User: The target is a heme-binding domain-containing protein from a Chitinophagaceae bacterium: MAKKIFYSILAIFAILQLFQPDRNISSENLKSDLANYYDIPNNVESLLNSTCYDCHSNNTDYPWFINIQPIGWYMQSKINKGKSKLNFSEFGLLSTQDATEKLDEIQEVMNKNTMPLHSYKWYNKDADITIEQRDAIAQWALNLSKQISNDSTAALNKDTSLLRVLH

The starting binder is: SKLLQILFLMEYVPIDIQVEEAMEKLEELEEEQEATGGEDEEINEEIAETEEEIEELWEEEDEVLEEYEEAEAEEEAEEEEEAEQ

Here is the predicted structure of the unmutated complex.
Amino acid sequence: MAKKIFYSILAIFAILQLFQPDRNISSENLKSDLANYYDIPNNVESLLNSTCYDCHSNNTDYPWFINIQPIGWYMQSKINKGKSKLNFSEFGLLSTQDATEKLDEIQEVMNKNTMPLHSYKWYNKDADITIEQRDAIAQWALNLSKQISNDSTAALNKDTSLLRVLH
Amino acid sequence: SKLLQILFLMEYVPIDIQVEEAMEKLEELEEEQEATGGEDEEINEEIAETEEEIEELWEEEDEVLEEYEEAEAEEEAEEEEEAEQ
């Protein structure tokens, strides 16, 4: 009985390896990419590349175990979710309103320390950034959001985006 | 070794799935909190409970990671001793 269970698990595992996820890989350098569309401080650009772009751009640097299912399916699912929420490769395509909303969200997740994901930090040690580095990203996001929004609704700002750090 | 990484991932990934589920729940609760203007005490309590659950799960992930890093360090030390003999 135990041998049949073991062989069944091994067979299922082998079959799973036939179904590899579609990889998020692109060598294109789009003009819509955040770093090409806006002038960003070098230190912030370096932090974004090392901590955010794997899950929030058109190109991911994969670890070796992406090829081992079901672990690879789980990892690719997280990348797809991150990319669907925010794609820095296509940031310049966002309307003014959407761009400022995403920048406000970046500020919020840095302040709440909810990104980079805790699990991402173990295989990318550069993603374990300091409070000072988080503040640099948050301040950049705030400044760019203000720069993009020429006609601020500041007069209506009691429960607007200026007061809502969470969104 | 790759074998140690696979064993680590088999223990780590199930915990991380629970983290992801808790974070999704937290997002939904925060949307409800915003819609009610922060006046619903049951929502506020559930947010606090979910945040605590996430912190506990992160501690479990850190414990598993520490065990893995210790195992890798011991493996490297043993390989060096065998090579010197």
């Amino acid at each position: 009985m135990a041998k049949k269970i073991f062989y069944s698990i091994l067979a299922i595992f082998a079959i799973l390896q036939l179904f590899q996820p579609d990889r998020n890989i692109s060598s294109e350098n789009l003009k819509s990419d955040l770093a090409n569309y806006y002038d960003i401080p070098n230190n912030v650009e370096s932090l974004l590349n090392s901590t955010c772009y794997d899950c929030h751009s058109n190109n991911t640097d994969y670890p070796w175990f992406i090829n081992i299912q079901p672990i690879g399916w789980y990892m690719q699912s997280k990348i797809n979710k991150g990319k669907s929420k925010l794609n820095f490769s296509e940031f310049g395509l966002l309307s003014t309103q959407d761009a400022t909303e995403k920048l406000d969200e970046i500020q919020e997740v840095m302040n709440k320390n909810t990104m980079p994901l805790h699990s991402y930090k173990w295989y990318n040690k550069d993603a374990d950034i300091t409070i000072e580095q988080r503040d640099a990203i948050a301040q950049w996001a705030l400044n760019l959001s203000k720069q993009i929004s020429n006609d601020s609704t500041a007069a209506l700002n009691k429960d607007t985006s200026l007061l809502r750090v969470l969104h | 070794s790759k074998l140690l990484q696979i064993l680590f991932l088999m223990e780590y990934v199930p915990i991380d799935i629970q983290v992801e589920e808790a974070m999704e729940k937290l997002e939904e609760l925060e949307e409800e909190q915003e819609a009610t203007g922060g006046e619903d005490e049951e929502i506020n309590e559930e947010i606090a409970e979910t945040e605590e659950e996430i912190e506990e799960l992160w501690e479990e992930e850190d414990e598993v990671l520490e065990e893995y890093e210790e195992a890798e360090a011991e493996e490297e030390a043993e390989e060096e001793e065998e090579a010197e003999q």

Where do they meet?

Reply: The binder's first helix runs along the target's aromatic W64, F65, Y74 and W122, then past its K78, K81 and K85. The second helix reaches target H118 and W122. All structures and binding effects here come from computer prediction, not laboratory measurement.

User: What does changing binder L to W at position 9 do?

Reply: L9 rests against target F65, I71 and W122. Predicted affinity holds steady, so L9 stays. W9 trades W122 for target Y74, S119 and Y123, and the binder shifts, costing D16 two hydrogen bonds. Gains and losses may cancel.

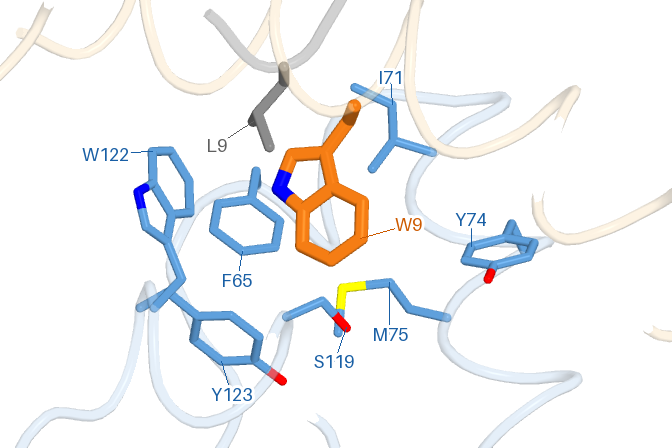
L to W at position 9 near target F65, I71 and W122, with the old side chain gray, the new orange and target residues blue. These views use one predicted model apiece and draw its polar contacts as dashes; the text follows the consensus of the predictions, so the two can differ.

User: And Q to I at position 5?

Reply: Q5 lies against target W64 and hydrogen-bonds to it. The predicted effect is neutral, and Q5 remains. I5 adds nonpolar contact with target F65 and W122, perhaps offsetting the lost bond.

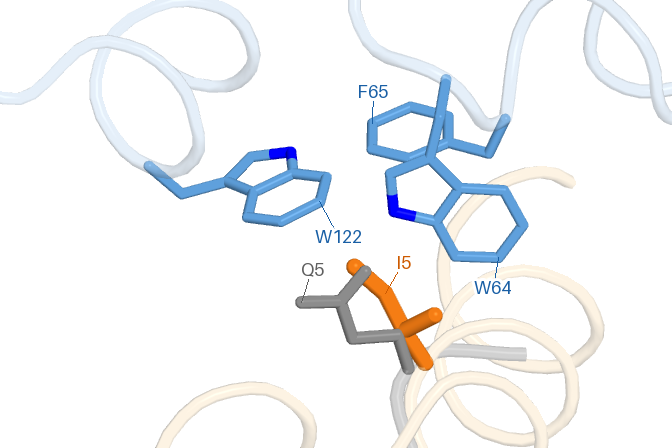
Q to I at position 5, with target W64, F65 and W122.

User: What about V to M at position 13?

Reply: V13 touches target Y74. Predicted affinity rises, and M13 enters the working design. It also reaches target P70, while binder M10 gains target I71. The longer side chain probably covers this hydrophobic patch more fully.

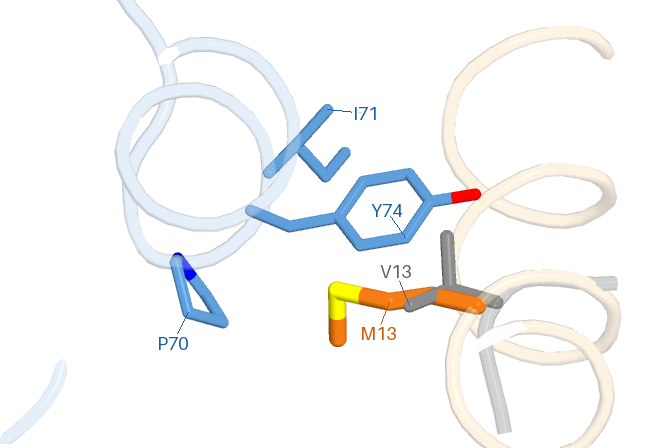
V to M at position 13, with target P70, I71 and Y74.

User: Suppose we combine K to I at position 2, L to A at 9, Y to L at 12 and I to V at 17?

Reply: On the target, K2 touches W64, L9 its three hydrophobic partners, Y12 S119 and W122, and I17 Y74. Predicted affinity falls sharply, and the set is dropped. A9 and L12 keep only W122. Lost packing is a plausible cause, though no change is isolated.

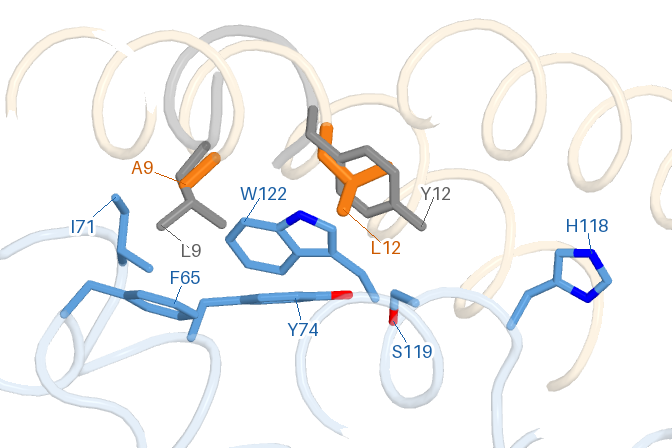
L to A at position 9 and Y to L at 12, with target F65, I71, S119 and W122.

User: Does E to Q at position 24 matter?

Reply: E24 forms a salt bridge with target K81. Predicted affinity barely moves, so the change is left out. Q24 has no lasting target contact, suggesting the bridge contributes little.

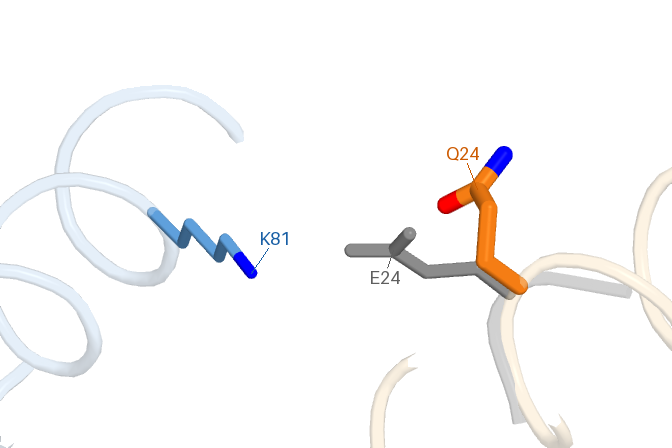
E to Q at position 24, with target K81.

User: How about I to L at position 6, L to A at 9, Y to E at 12 and M to Q at 23?

Reply: I6 touches target W64, M23 grazes target L117, and L9 and Y12 sit as before. The predicted effect is negative, and none is kept. L6 adds target I68, but A9 retains only F65, E12 only W122, and Q23 nothing. Alanine may again underfill position 9, although position 12 changes in both trials too.

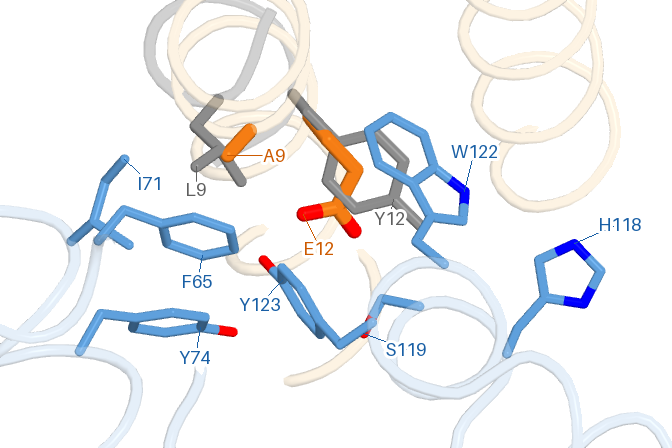
L to A at position 9 and Y to E at 12, with target F65, I71, S119 and W122.

User: Take Q to L at position 5, M to I at 13, K to R at 25 and E to A at 28.

Reply: Q5 meets target W64, and M13 target P70 and Y74; the others have no lasting contact. Predicted affinity is about level, leaving the working design alone. L5 packs as I5 does, and I13 swaps P70 for target I71, apparently a comparable hydrophobic fit.

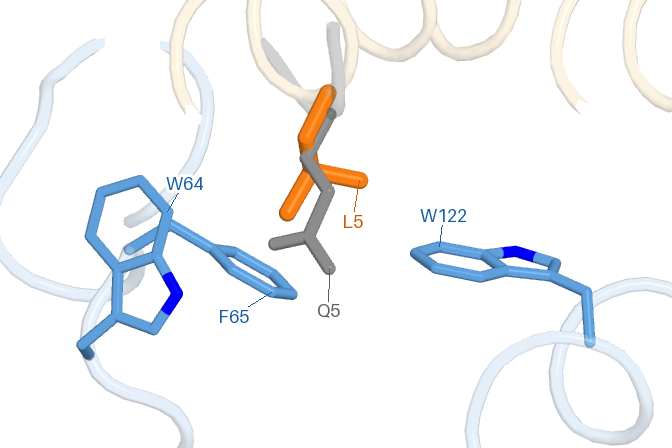
Q to L at position 5, with target W64, F65 and W122.

User: What happens with M to G at position 10?

Reply: M10 covers target P70 and I71. Predicted affinity falls, so methionine stays. G10 touches neither, and binder M13 loses P70. Removing the side chain likely uncovers the patch, and glycine may also loosen the helix.

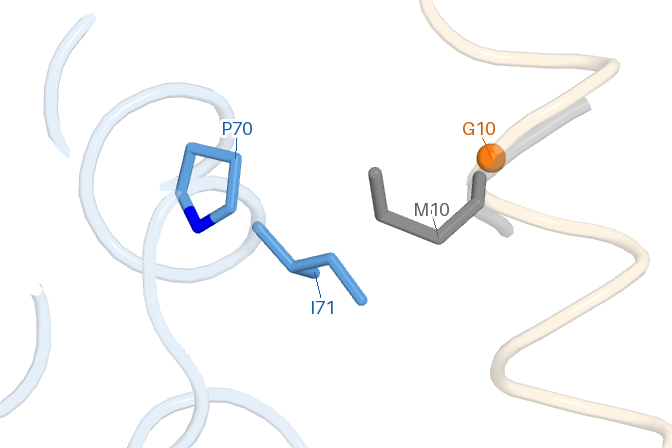
M to G at position 10, with target P70 and I71.

User: And E to M at position 20, E to D at 24 and W to Y at 58?

Reply: E20 pairs with target K78 and K81, E24 with K81, and W58 leans on target H118. The predicted effect is positive, and all three carry forward. D24 and Y58 keep those partners, while M20 nestles against target K78 and L117. Lysine's hydrocarbon stem may suit a nonpolar neighbor, but the credit cannot be divided.

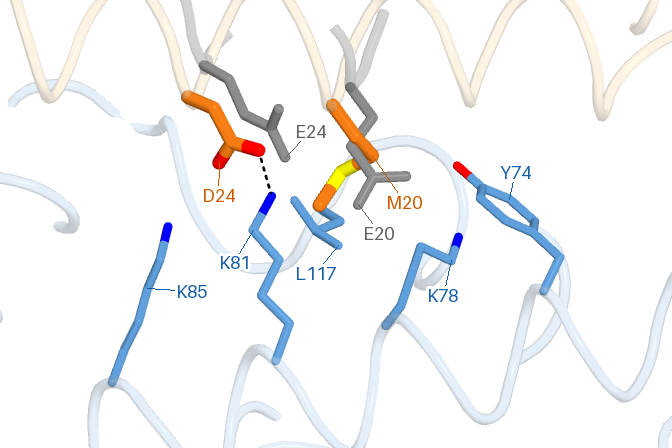
E to M at position 20 and E to D at 24, with target K78, K81 and L117.

User: What of K to F at position 2, Q to I at 5 and D to Y at 16?

Reply: K2 touches target W64, and Q5 both W64 and W122. D16 hydrogen-bonds to target Y74 and forms a salt bridge with K78. Predicted affinity falls steeply, and the set is discarded. No reliable binding arrangement emerges. Since I5 alone is tolerated earlier, suspicion rests on F2 or the bulky, uncharged Y16.

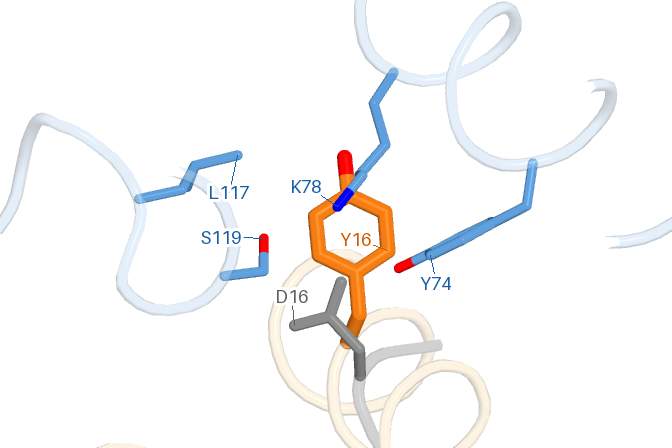
D to Y at position 16, overlaid on the earlier design's pose, with target Y74 and K78.

User: Consider L to I at position 9, M to E at 10 and D to E at 16.

Reply: L9 and M10 cover the hydrophobic patch around target I71, and D16 holds target Y74 and K78. The predicted effect is strongly negative, so none survives. The binder's placement is too uncertain to read contacts. Charge on that patch, a branched residue at 9 or a longer acid at 16 could each be responsible.

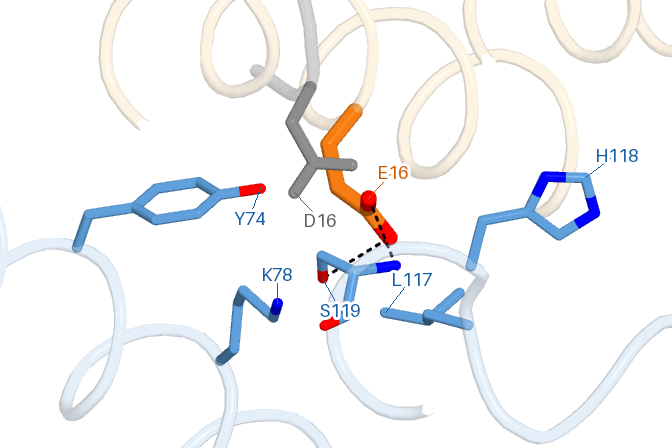
D to E at position 16, with target Y74, K78 and S119.

User: What does E to N at position 72 do?

Reply: E72 has no persistent target contact. Predicted affinity is essentially unchanged, and E72 remains. N72 also stays clear, which probably explains the indifference.

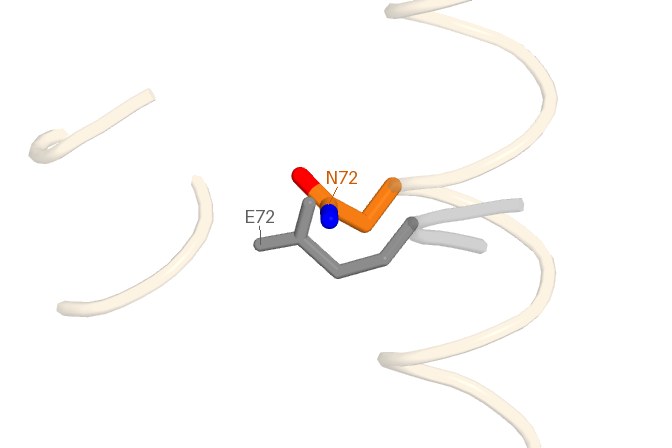
E to N at position 72, with no target residue near enough to draw.

User: How about K to R at position 2, M to F at 20, D to L at 24 and E to Q at 27?

Reply: On the target, K2 touches W64, M20 touches K78 and L117, and D24 and E27 pair with K81 and K85 respectively. The predicted effect is neutral, so nothing is adopted. F20 and L24 lie against K81, and Q27 hydrogen-bonds to K85, possibly compensating for both lost salt bridges.

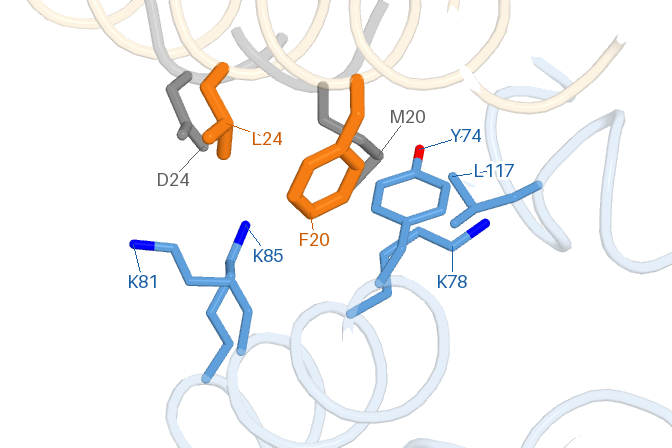
M to F at position 20 and D to L at 24, with target K78, K81 and L117.

User: Take I to L at position 6, Y to Q at 12, M to L at 23 and L to Q at 65.

Reply: I6 meets target W64 and I68, Y12 meets S119 and W122, and M23 meets L117; L65 now lacks a lasting partner. Predicted affinity rises, and all four join the working design. L6 keeps its partners, Q12 keeps S119, and L23 moves to target T114. Q65 touches target W122 and hydrogen-bonds to the H118 backbone, while binder Y58 bonds to the T114 backbone and E51 pairs with target K112. A better-anchored second helix may explain the joint gain.

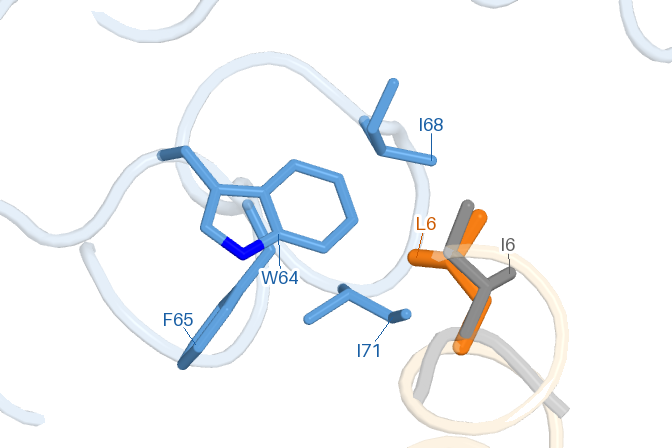
I to L at position 6, with target W64 and I68.

User: And I to M at position 17, E to R at 45 and E to A at 59?

Reply: Only I17 contacts the target, at Y74. Predicted affinity stays about the same, and the set is passed over. M17 preserves that contact, so either side chain seems adequate.

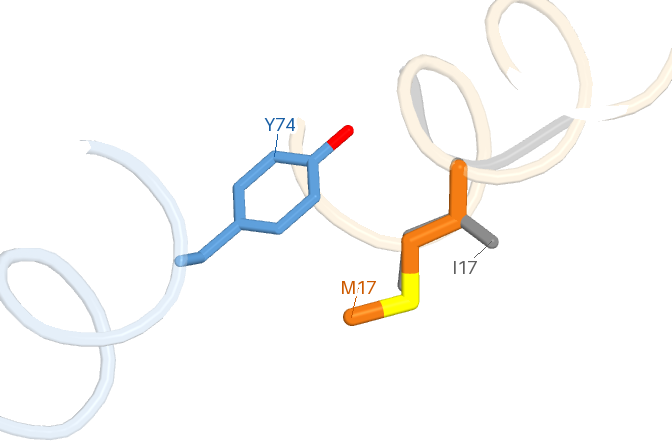
I to M at position 17, with target Y74.

User: What about M to Y at position 20?

Reply: M20 sits against target K78 and L117. Predicted affinity falls sharply, so M20 stays. Y20 touches both plus target K81, just as the tolerated F20 does, so contacts don't explain the loss. The hydroxyl may fit poorly, though F20 comes with other changes.

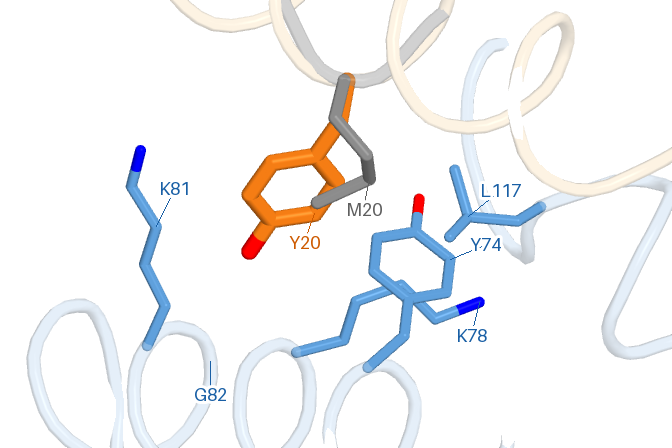
M to Y at position 20, with target K78, K81 and L117.

User: Which design is best overall?

Reply: The working design, with L6, Q12, M13, M20, L23, D24, Y58 and Q65, has a confidently modelled interface and far higher predicted affinity than the start: SKLLQLLFLMEQMPIDIQVMEALDKLEELEEEQEATGGEDEEINEEIAETEEEIEELYEEEDEVQEEYEEAEAEEEAEEEEEAEQ

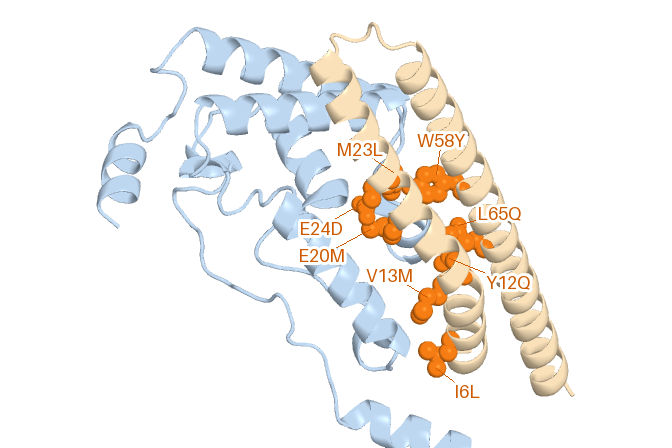
The final complex, target pale blue and binder pale orange, with changed side chains as orange spheres.

User: What does this target want from a binder?

Reply: The predictions favor substantial hydrophobic side chains at binder positions 9, 10, 13 and 17, covering target F65, P70, I71, Y74 and W122. They favor keeping D16 beside target Y74 and K78, although it is never changed alone. As parts of combinations, they favor M20 against target L117, and Y58 and Q65 bonding to the target backbone at T114 and H118. Position 5 accepts glutamine or an aliphatic residue, and the salt bridges from 24 and 27 look replaceable. The predictions argue against glycine at 10, tyrosine at 20 and, less directly, alanine at 9.